Designing a nanobody against a WXG100 protein from Robinsoniella

The target is a WXG100 family type VII secretion target from Robinsoniella, and the sequence used here may be just one domain of it. The site is mostly helical, mixing hydrophobic side chains with polar and charged ones, and takes in a short loop.

Target sequence: MEKIKVNTNRLKNDSDQVSDSITKMRSEMSKMIESVSQLDKMWDGPSSEAFAQVFQNDMDALSTLLDNLDKIYKYETTAKSKYDTCENRISQLITGIQV

The starting binder is a 126-residue nanobody: QVQLQESGGGLVQAGGSLRLSCAASGNIRLINLVGWYRQAPGKERELVASITSDGSTNYADSVKGRFTISRDNAKNTVYLQMNSLKPEDTAVYYCAASYLALSGSGKRNEGFYNYWGQGTQVTVSS

Numbering is sequential along each chain rather than following an antibody scheme. The structures are models, and every effect on binding is predicted from them, not measured.

At the start, CDR3 supplies most of the interface. Binder Tyr99 and Leu100 cover a hydrophobic strip that includes target Met29, Ile33, Val36, Phe55 and Met59, with Leu30 of CDR1 alongside. Binder Phe112 and Asn114 both hydrogen bond to target Gln56. Substitutions are always in the binder, and each variant is built on the running best and compared with it.

The first variant changes glycine 106 to histidine in CDR3, and predicted affinity rises. The glycine has no steady contact, whereas the histidine lies against target Asp40 and hydrogen bonds to both Asp40 and Asp44. An imidazole can donate hydrogen bonds to carboxylates, which probably suits this acidic end of the site. The pose also shifts, with binder Ala101 gaining a backbone hydrogen bond to target Ser37 and Tyr99 leaving target Ile33, so the benefit may not be purely local. His106 is carried forward.

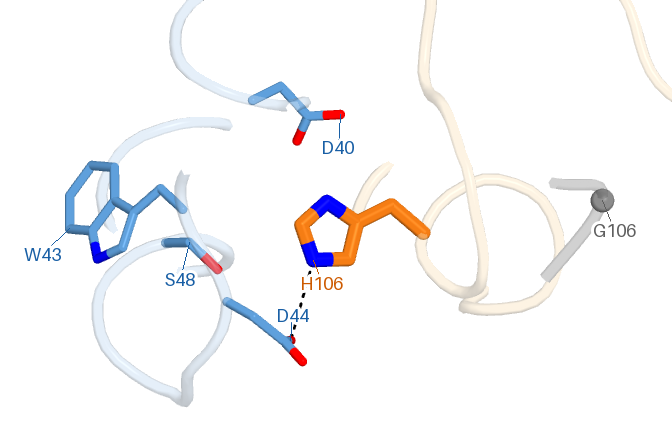
Glycine 106 to histidine near target Asp40, Trp43, Asp44 and Ser48, with the old binder laid onto the new pose, the old residue gray, the new one orange and the target's residues blue. The close-ups each come from a single predicted structure, whose polar contacts are dashed; the text goes by what most predictions agree on, which may be fewer bonds.

Changing leucine 102 to phenylalanine and serine 103 to threonine, both in CDR3, is computed to be unfavorable. The leucine only grazes target Asp40, while the ring reaches Val36, Asp40 and Ala52, and the threonine adds a side-chain hydrogen bond to Asp40. However, binder His106 loses its bond to Asp40 and Ala101 its bond to target Ser37. The local gains may come at the neighbors' expense, and neither substitution is kept.

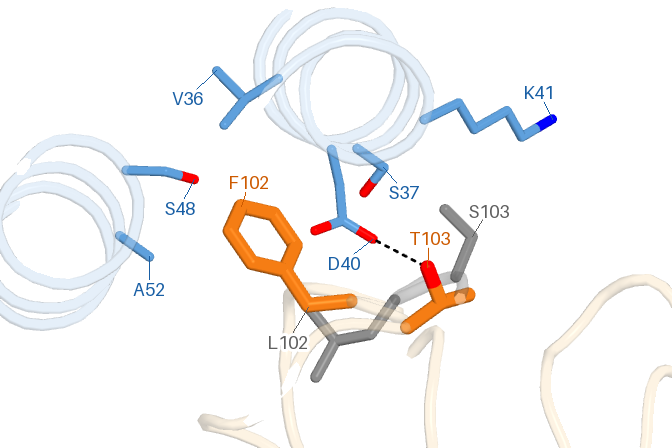
Leucine 102 to phenylalanine and serine 103 to threonine, with target Val36, Ser37, Asp40, Lys41, Ser48 and Ala52.

With serine 98 to alanine in CDR3, computed binding goes down. The serine hydrogen bonds to target Gln56, which alanine, lacking the hydroxyl, hardly reaches. Binder His106 also comes away from target Asp40, suggesting that this small polar residue helps seat the loop. Ser98 stays.

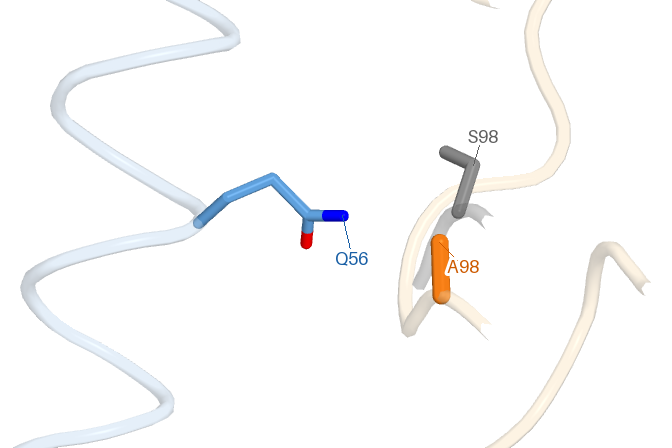
Serine 98 to alanine beside target Gln56.

The next variant pairs leucine 30 to phenylalanine in CDR1 with phenylalanine 112 to leucine in CDR3, and the predicted effect is positive. Leu30 touches target Met29 and Ile33, and the larger ring extends that coverage to Arg26, Ser30 and Leu66. At 112, leucine gives up target Ser48 and Glu49 and settles against Ala52 and Gln53, retaining the backbone hydrogen bond to Gln56. Broader burial at position 30 is a plausible contributor, but the two effects cannot be separated. Both substitutions enter the running best.

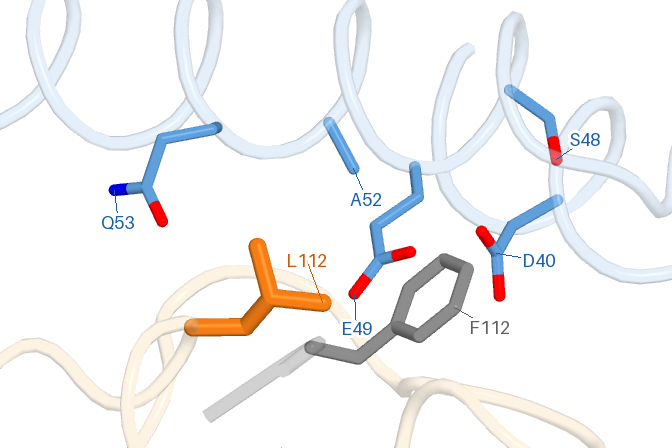
Phenylalanine 112 to leucine, with target Asp40, Ser48, Glu49, Ala52 and Gln53.

Predicted affinity falls when alanine 101 to lysine, in CDR3, is combined with serine 103 to threonine. The lysine keeps the backbone bond to target Ser37 and adds a salt bridge to Glu34. The threonine bonds more extensively to target Asp40 but gives up the serine's packing against Asp40 and Lys41, and binder Leu100 leaves target Ser37. Exposed polar pairs often barely repay the cost of shedding water, which may apply here. The variant is dropped.

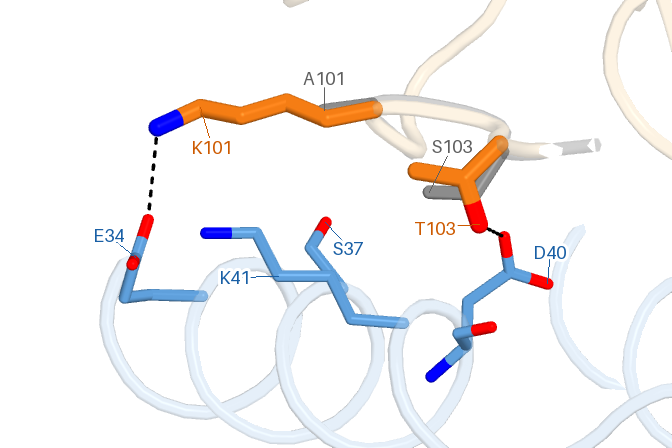
Alanine 101 to lysine and serine 103 to threonine, with target Glu34, Ser37, Asp40 and Lys41.

Serine 98 to lysine together with leucine 100 to aspartate is computed to be strongly unfavorable. The variant cannot be placed on the target with confidence, so there are no new contacts to read. In the running best, Ser98 bonds to target Gln56 and Leu100 nestles among target Val36, Ser37, Ala52, Phe55 and Gln56. Burying a carboxylate there would be costly, and lysine may be too long for the serine's place. Either could be responsible, and neither is retained.

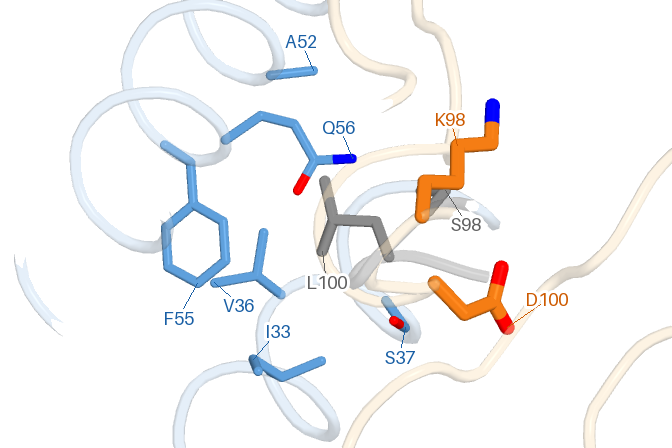
Serine 98 to lysine and leucine 100 to aspartate, laid onto the earlier design's pose, with target Ile33, Val36, Ser37, Ala52, Phe55 and Gln56.

For phenylalanine 30 to leucine, histidine 106 to serine and asparagine 114 to serine, the predicted effect is negative. Each side chain shrinks and reaches less. Leu30 loses target Arg26 and Leu66, Ser106 holds Asp40 but loses Ser48 and Glu49, and Ser114 lacks the asparagine's hydrogen bonds to Gln56 and Asp60. New contacts from binder Ser105 and Asn109 to target Glu49 apparently do not compensate. The running best stands.

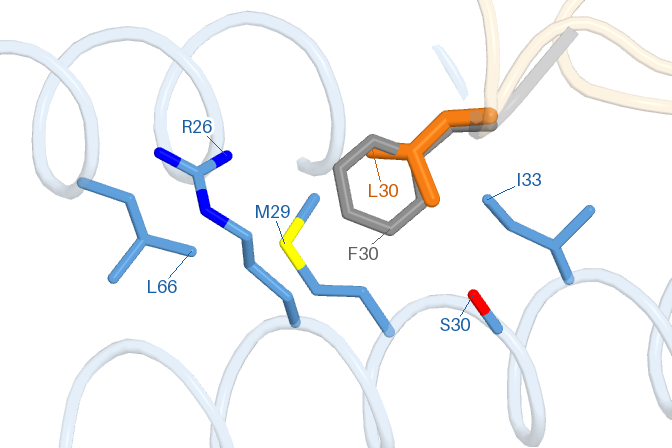
Phenylalanine 30 to leucine, with target Arg26, Met29, Ser30, Ile33 and Leu66.

Leucine 100 to valine, leucine 102 to phenylalanine and serine 103 to threonine are then made together, and computed binding goes up. Valine keeps the leucine's contacts with target Val36, Ser37, Phe55 and Gln56 but releases Ala52. Phe102, replacing a leucine that only brushes the target, now covers Ala52 as well as Asp40 and Gln56. Thr103 preserves the backbone bond to target Asp40. The same substitutions at 102 and 103 were computed to be unfavorable beside Leu100, so the shorter valine may make room for the ring. That remains an inference, because positions 30 and 112 have also changed since then. All three are carried forward.

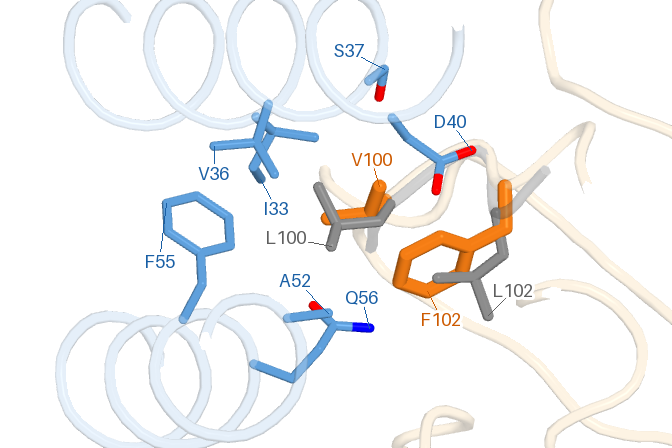
Leucine 100 to valine and leucine 102 to phenylalanine, with target Ile33, Val36, Ser37, Asp40, Ala52, Phe55 and Gln56.

With valine 100 to histidine, phenylalanine 102 to asparagine and threonine 103 to aspartate, predicted affinity falls sharply. No reliable pose emerges. Polar groups replace the side chains that covered target Val36, Phe55 and Ala52, and an acid arrives where the binder's backbone bonded to target Asp40. Lost hydrophobic burial and charge repulsion are both reasonable suspects, and the variant is discarded.

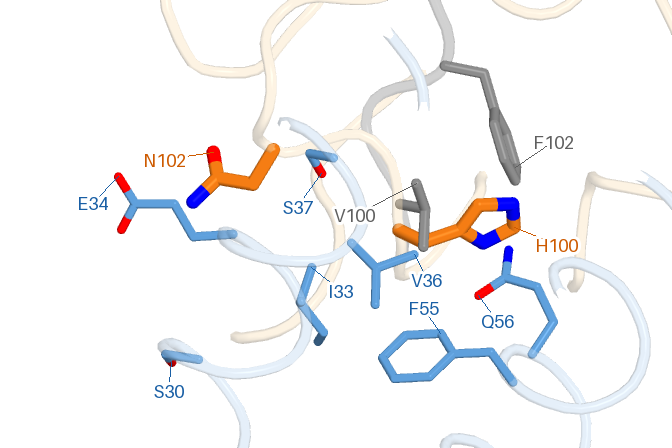
Valine 100 to histidine and phenylalanine 102 to asparagine, laid onto the earlier design's pose, with target Ser30, Ile33, Glu34, Val36, Ser37, Phe55 and Gln56.

Leucine 112 to isoleucine, on its own, has a negative predicted effect. Isoleucine still touches target Ala52 but loses Gln53 and the backbone hydrogen bond to Gln56. The two residues are the same size, so branching nearer the backbone may be what disturbs the fit. Leu112 stays.

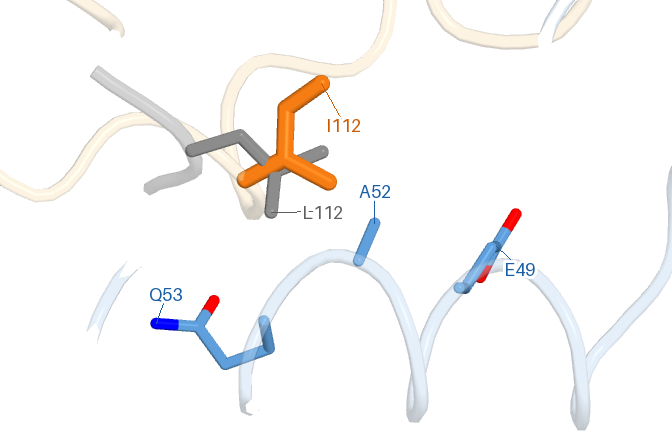
Leucine 112 to isoleucine, with target Glu49, Ala52 and Gln53.

On changing tyrosine 99 to leucine, computed binding goes down steeply. The tyrosine spans target Ile33, Met59 and Asp60 and hydrogen bonds to Asp60, while leucine retains only Met59. Hydrophobicity alone seems insufficient here without the ring's reach and its hydroxyl. The tyrosine is kept.

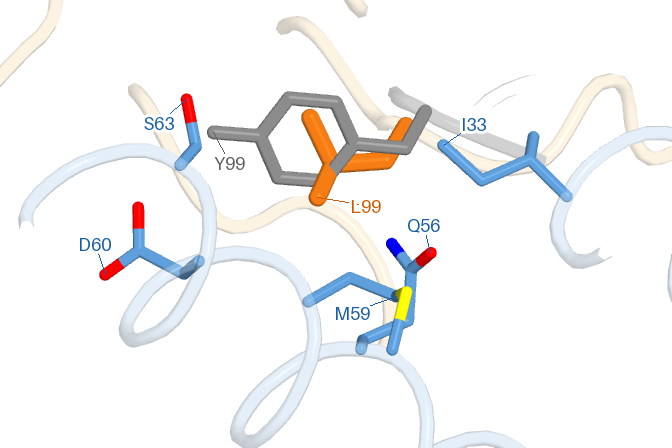
Tyrosine 99 to leucine, with target Ile33, Gln56, Met59, Asp60 and Ser63.

Tyrosine 99 to arginine with tyrosine 115 to tryptophan, also in CDR3, is computed to be highly unfavorable. Arginine forms a salt bridge to target Asp60, bonds to Gln56 through its backbone and keeps Met59, but loses Ile33. Trp115 leans on target Asp60, which the old tyrosine scarcely met. These additions apparently cannot replace a ring across the hydrophobic strip, though the tryptophan's share is unknown. Both are set aside.

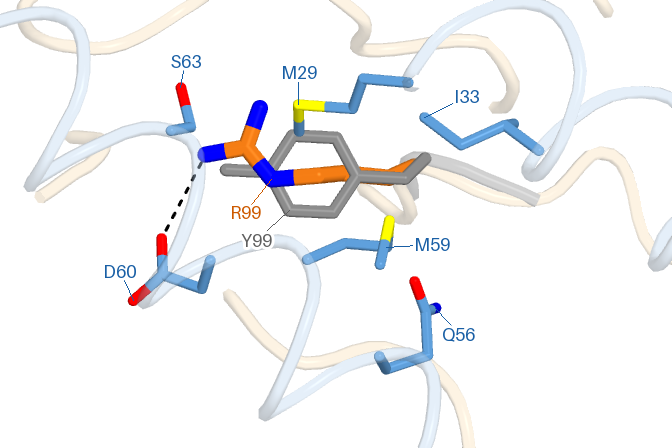
Tyrosine 99 to arginine, with target Met29, Ile33, Gln56, Met59, Asp60 and Ser63.

Another variant combines asparagine 27 to lysine and phenylalanine 30 to glutamine in CDR1 with tyrosine 99 to isoleucine, and predicted affinity falls a long way. Lys27 touches target Asp67 without the asparagine's hydrogen bond. Gln30 bonds to target Ser63 but abandons Arg26, Met29, Ile33 and Leu66. Ile99 keeps the tyrosine's packing partners and gains a backbone bond to target Gln56, yet cannot hydrogen bond to Asp60. Removing both aromatic rings is a likely cause, although no substitution is isolated. None is kept.

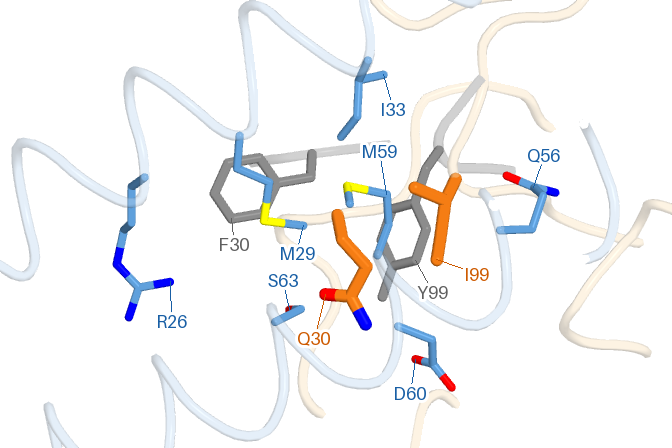
Phenylalanine 30 to glutamine and tyrosine 99 to isoleucine, with target Arg26, Met29, Ile33, Gln56, Met59, Asp60 and Ser63.

Glycine 104 to leucine and serine 105 to valine, in CDR3, have a large negative predicted effect. Neither new side chain finds a steady partner. The glycine's light contact with target Asp40 and the serine's hydrogen bond to Asp44 disappear, and binder His106 loses target Ser48. This stretch probably needs small, flexible or polar residues to follow the target's acidic end. The running best is unchanged.

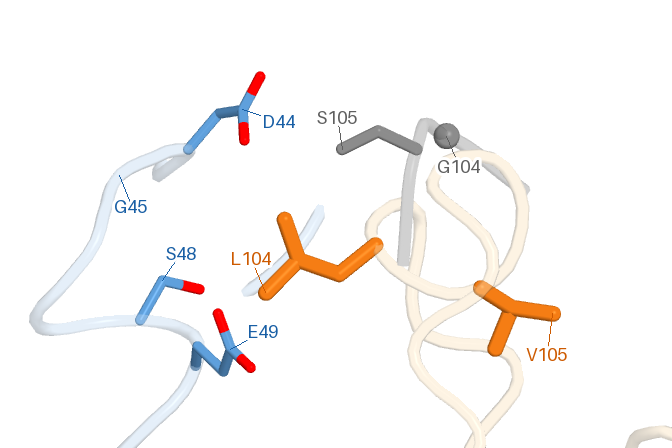
Glycine 104 to leucine and serine 105 to valine, with the old binder laid onto the new pose, beside target Asp44, Gly45, Ser48 and Glu49.

When tyrosine 99 to arginine is paired with histidine 106 to serine, computed binding goes down markedly. Arginine again forms a salt bridge to target Asp60, but here loses both Ile33 and Met59. Ser106 bonds to target Asp40 in place of the histidine's contacts with Ser48 and Glu49, and binder Phe30 slips off target Leu66. The result is consistent with a need for tyrosine at 99, though the serine may contribute. The variant is dropped.

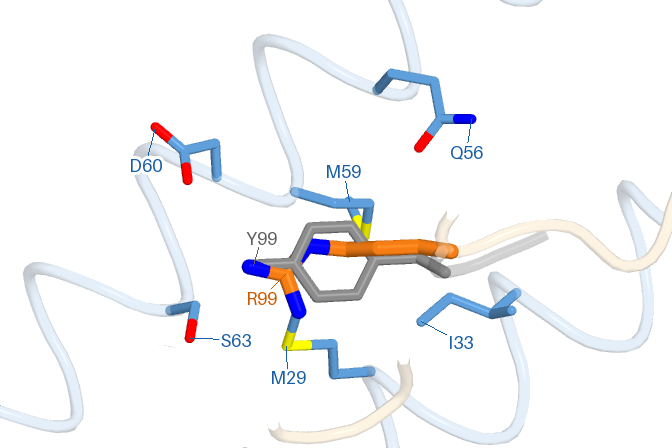
Tyrosine 99 to arginine, with target Met29, Ile33, Gln56, Met59, Asp60 and Ser63.

Leucine 112 to methionine is computed to be unfavorable. Methionine keeps target Ala52, Gln53 and the backbone bond to Gln56, and even adds Glu49, so the contacts do not explain the result. Leu112 remains.

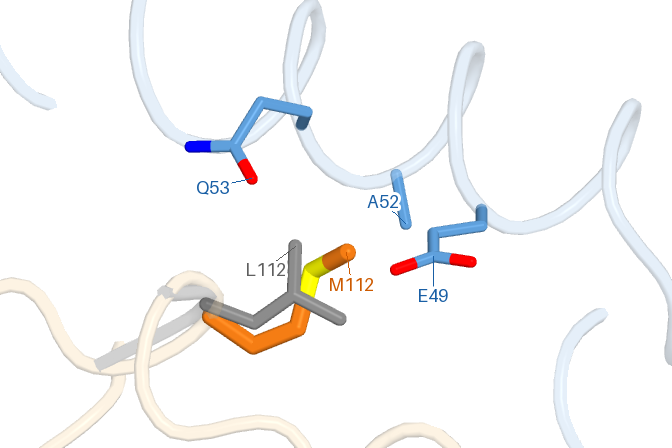
Leucine 112 to methionine, with target Glu49, Ala52 and Gln53.

The best design overall carries Phe30, Val100, Phe102, Thr103, His106 and Leu112. Its predicted binding is far better than that of the starting nanobody, and its modelled interface is moderately confident.

Final sequence: QVQLQESGGGLVQAGGSLRLSCAASGNIRFINLVGWYRQAPGKERELVASITSDGSTNYADSVKGRFTISRDNAKNTVYLQMNSLKPEDTAVYYCAASYVAFTGSHKRNEGLYNYWGQGTQVTVSS

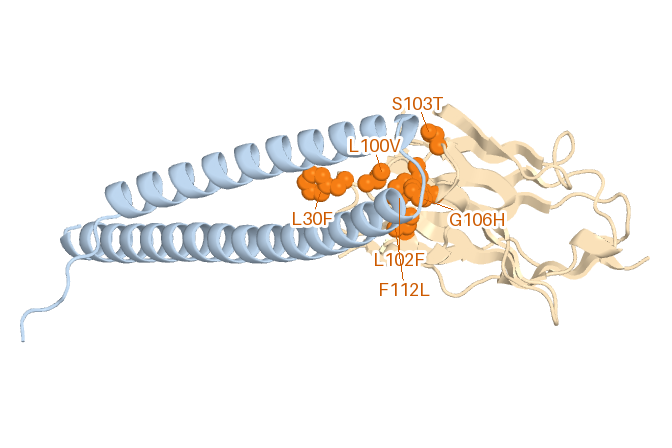
The whole final complex, with the target pale blue, the binder pale orange and the side chains that differ from the start as orange spheres.

The predictions favor a binder that covers the target's hydrophobic strip with well-fitted side chains and hydrogen bonds to the polar residues around it. Tyrosine at binder position 99 is the clearest preference, bridging target Ile33, Met59 and Asp60. Phenylalanine at 30 covers target Met29, Ile33 and Leu66, and valine at 100 with phenylalanine at 102 covers Val36, Phe55 and Ala52, although the support for these comes from combined substitutions. At 112, leucine is preferred to isoleucine or methionine against target Ala52 and Gln53.

On the polar side, the models favor serine at binder position 98 and, less certainly, asparagine at 114 for target Gln56. Histidine suits 106, where it ends up beside target Ser48 and Glu49, with glycine and serine just before it. The predictions argue against charged or polar replacements at 100 and 102, hydrophobic bulk at 104 and 105, and trading the ring at 99 for a salt bridge. Added contacts alone are a poor guide, since several variants gain them while predicted affinity falls.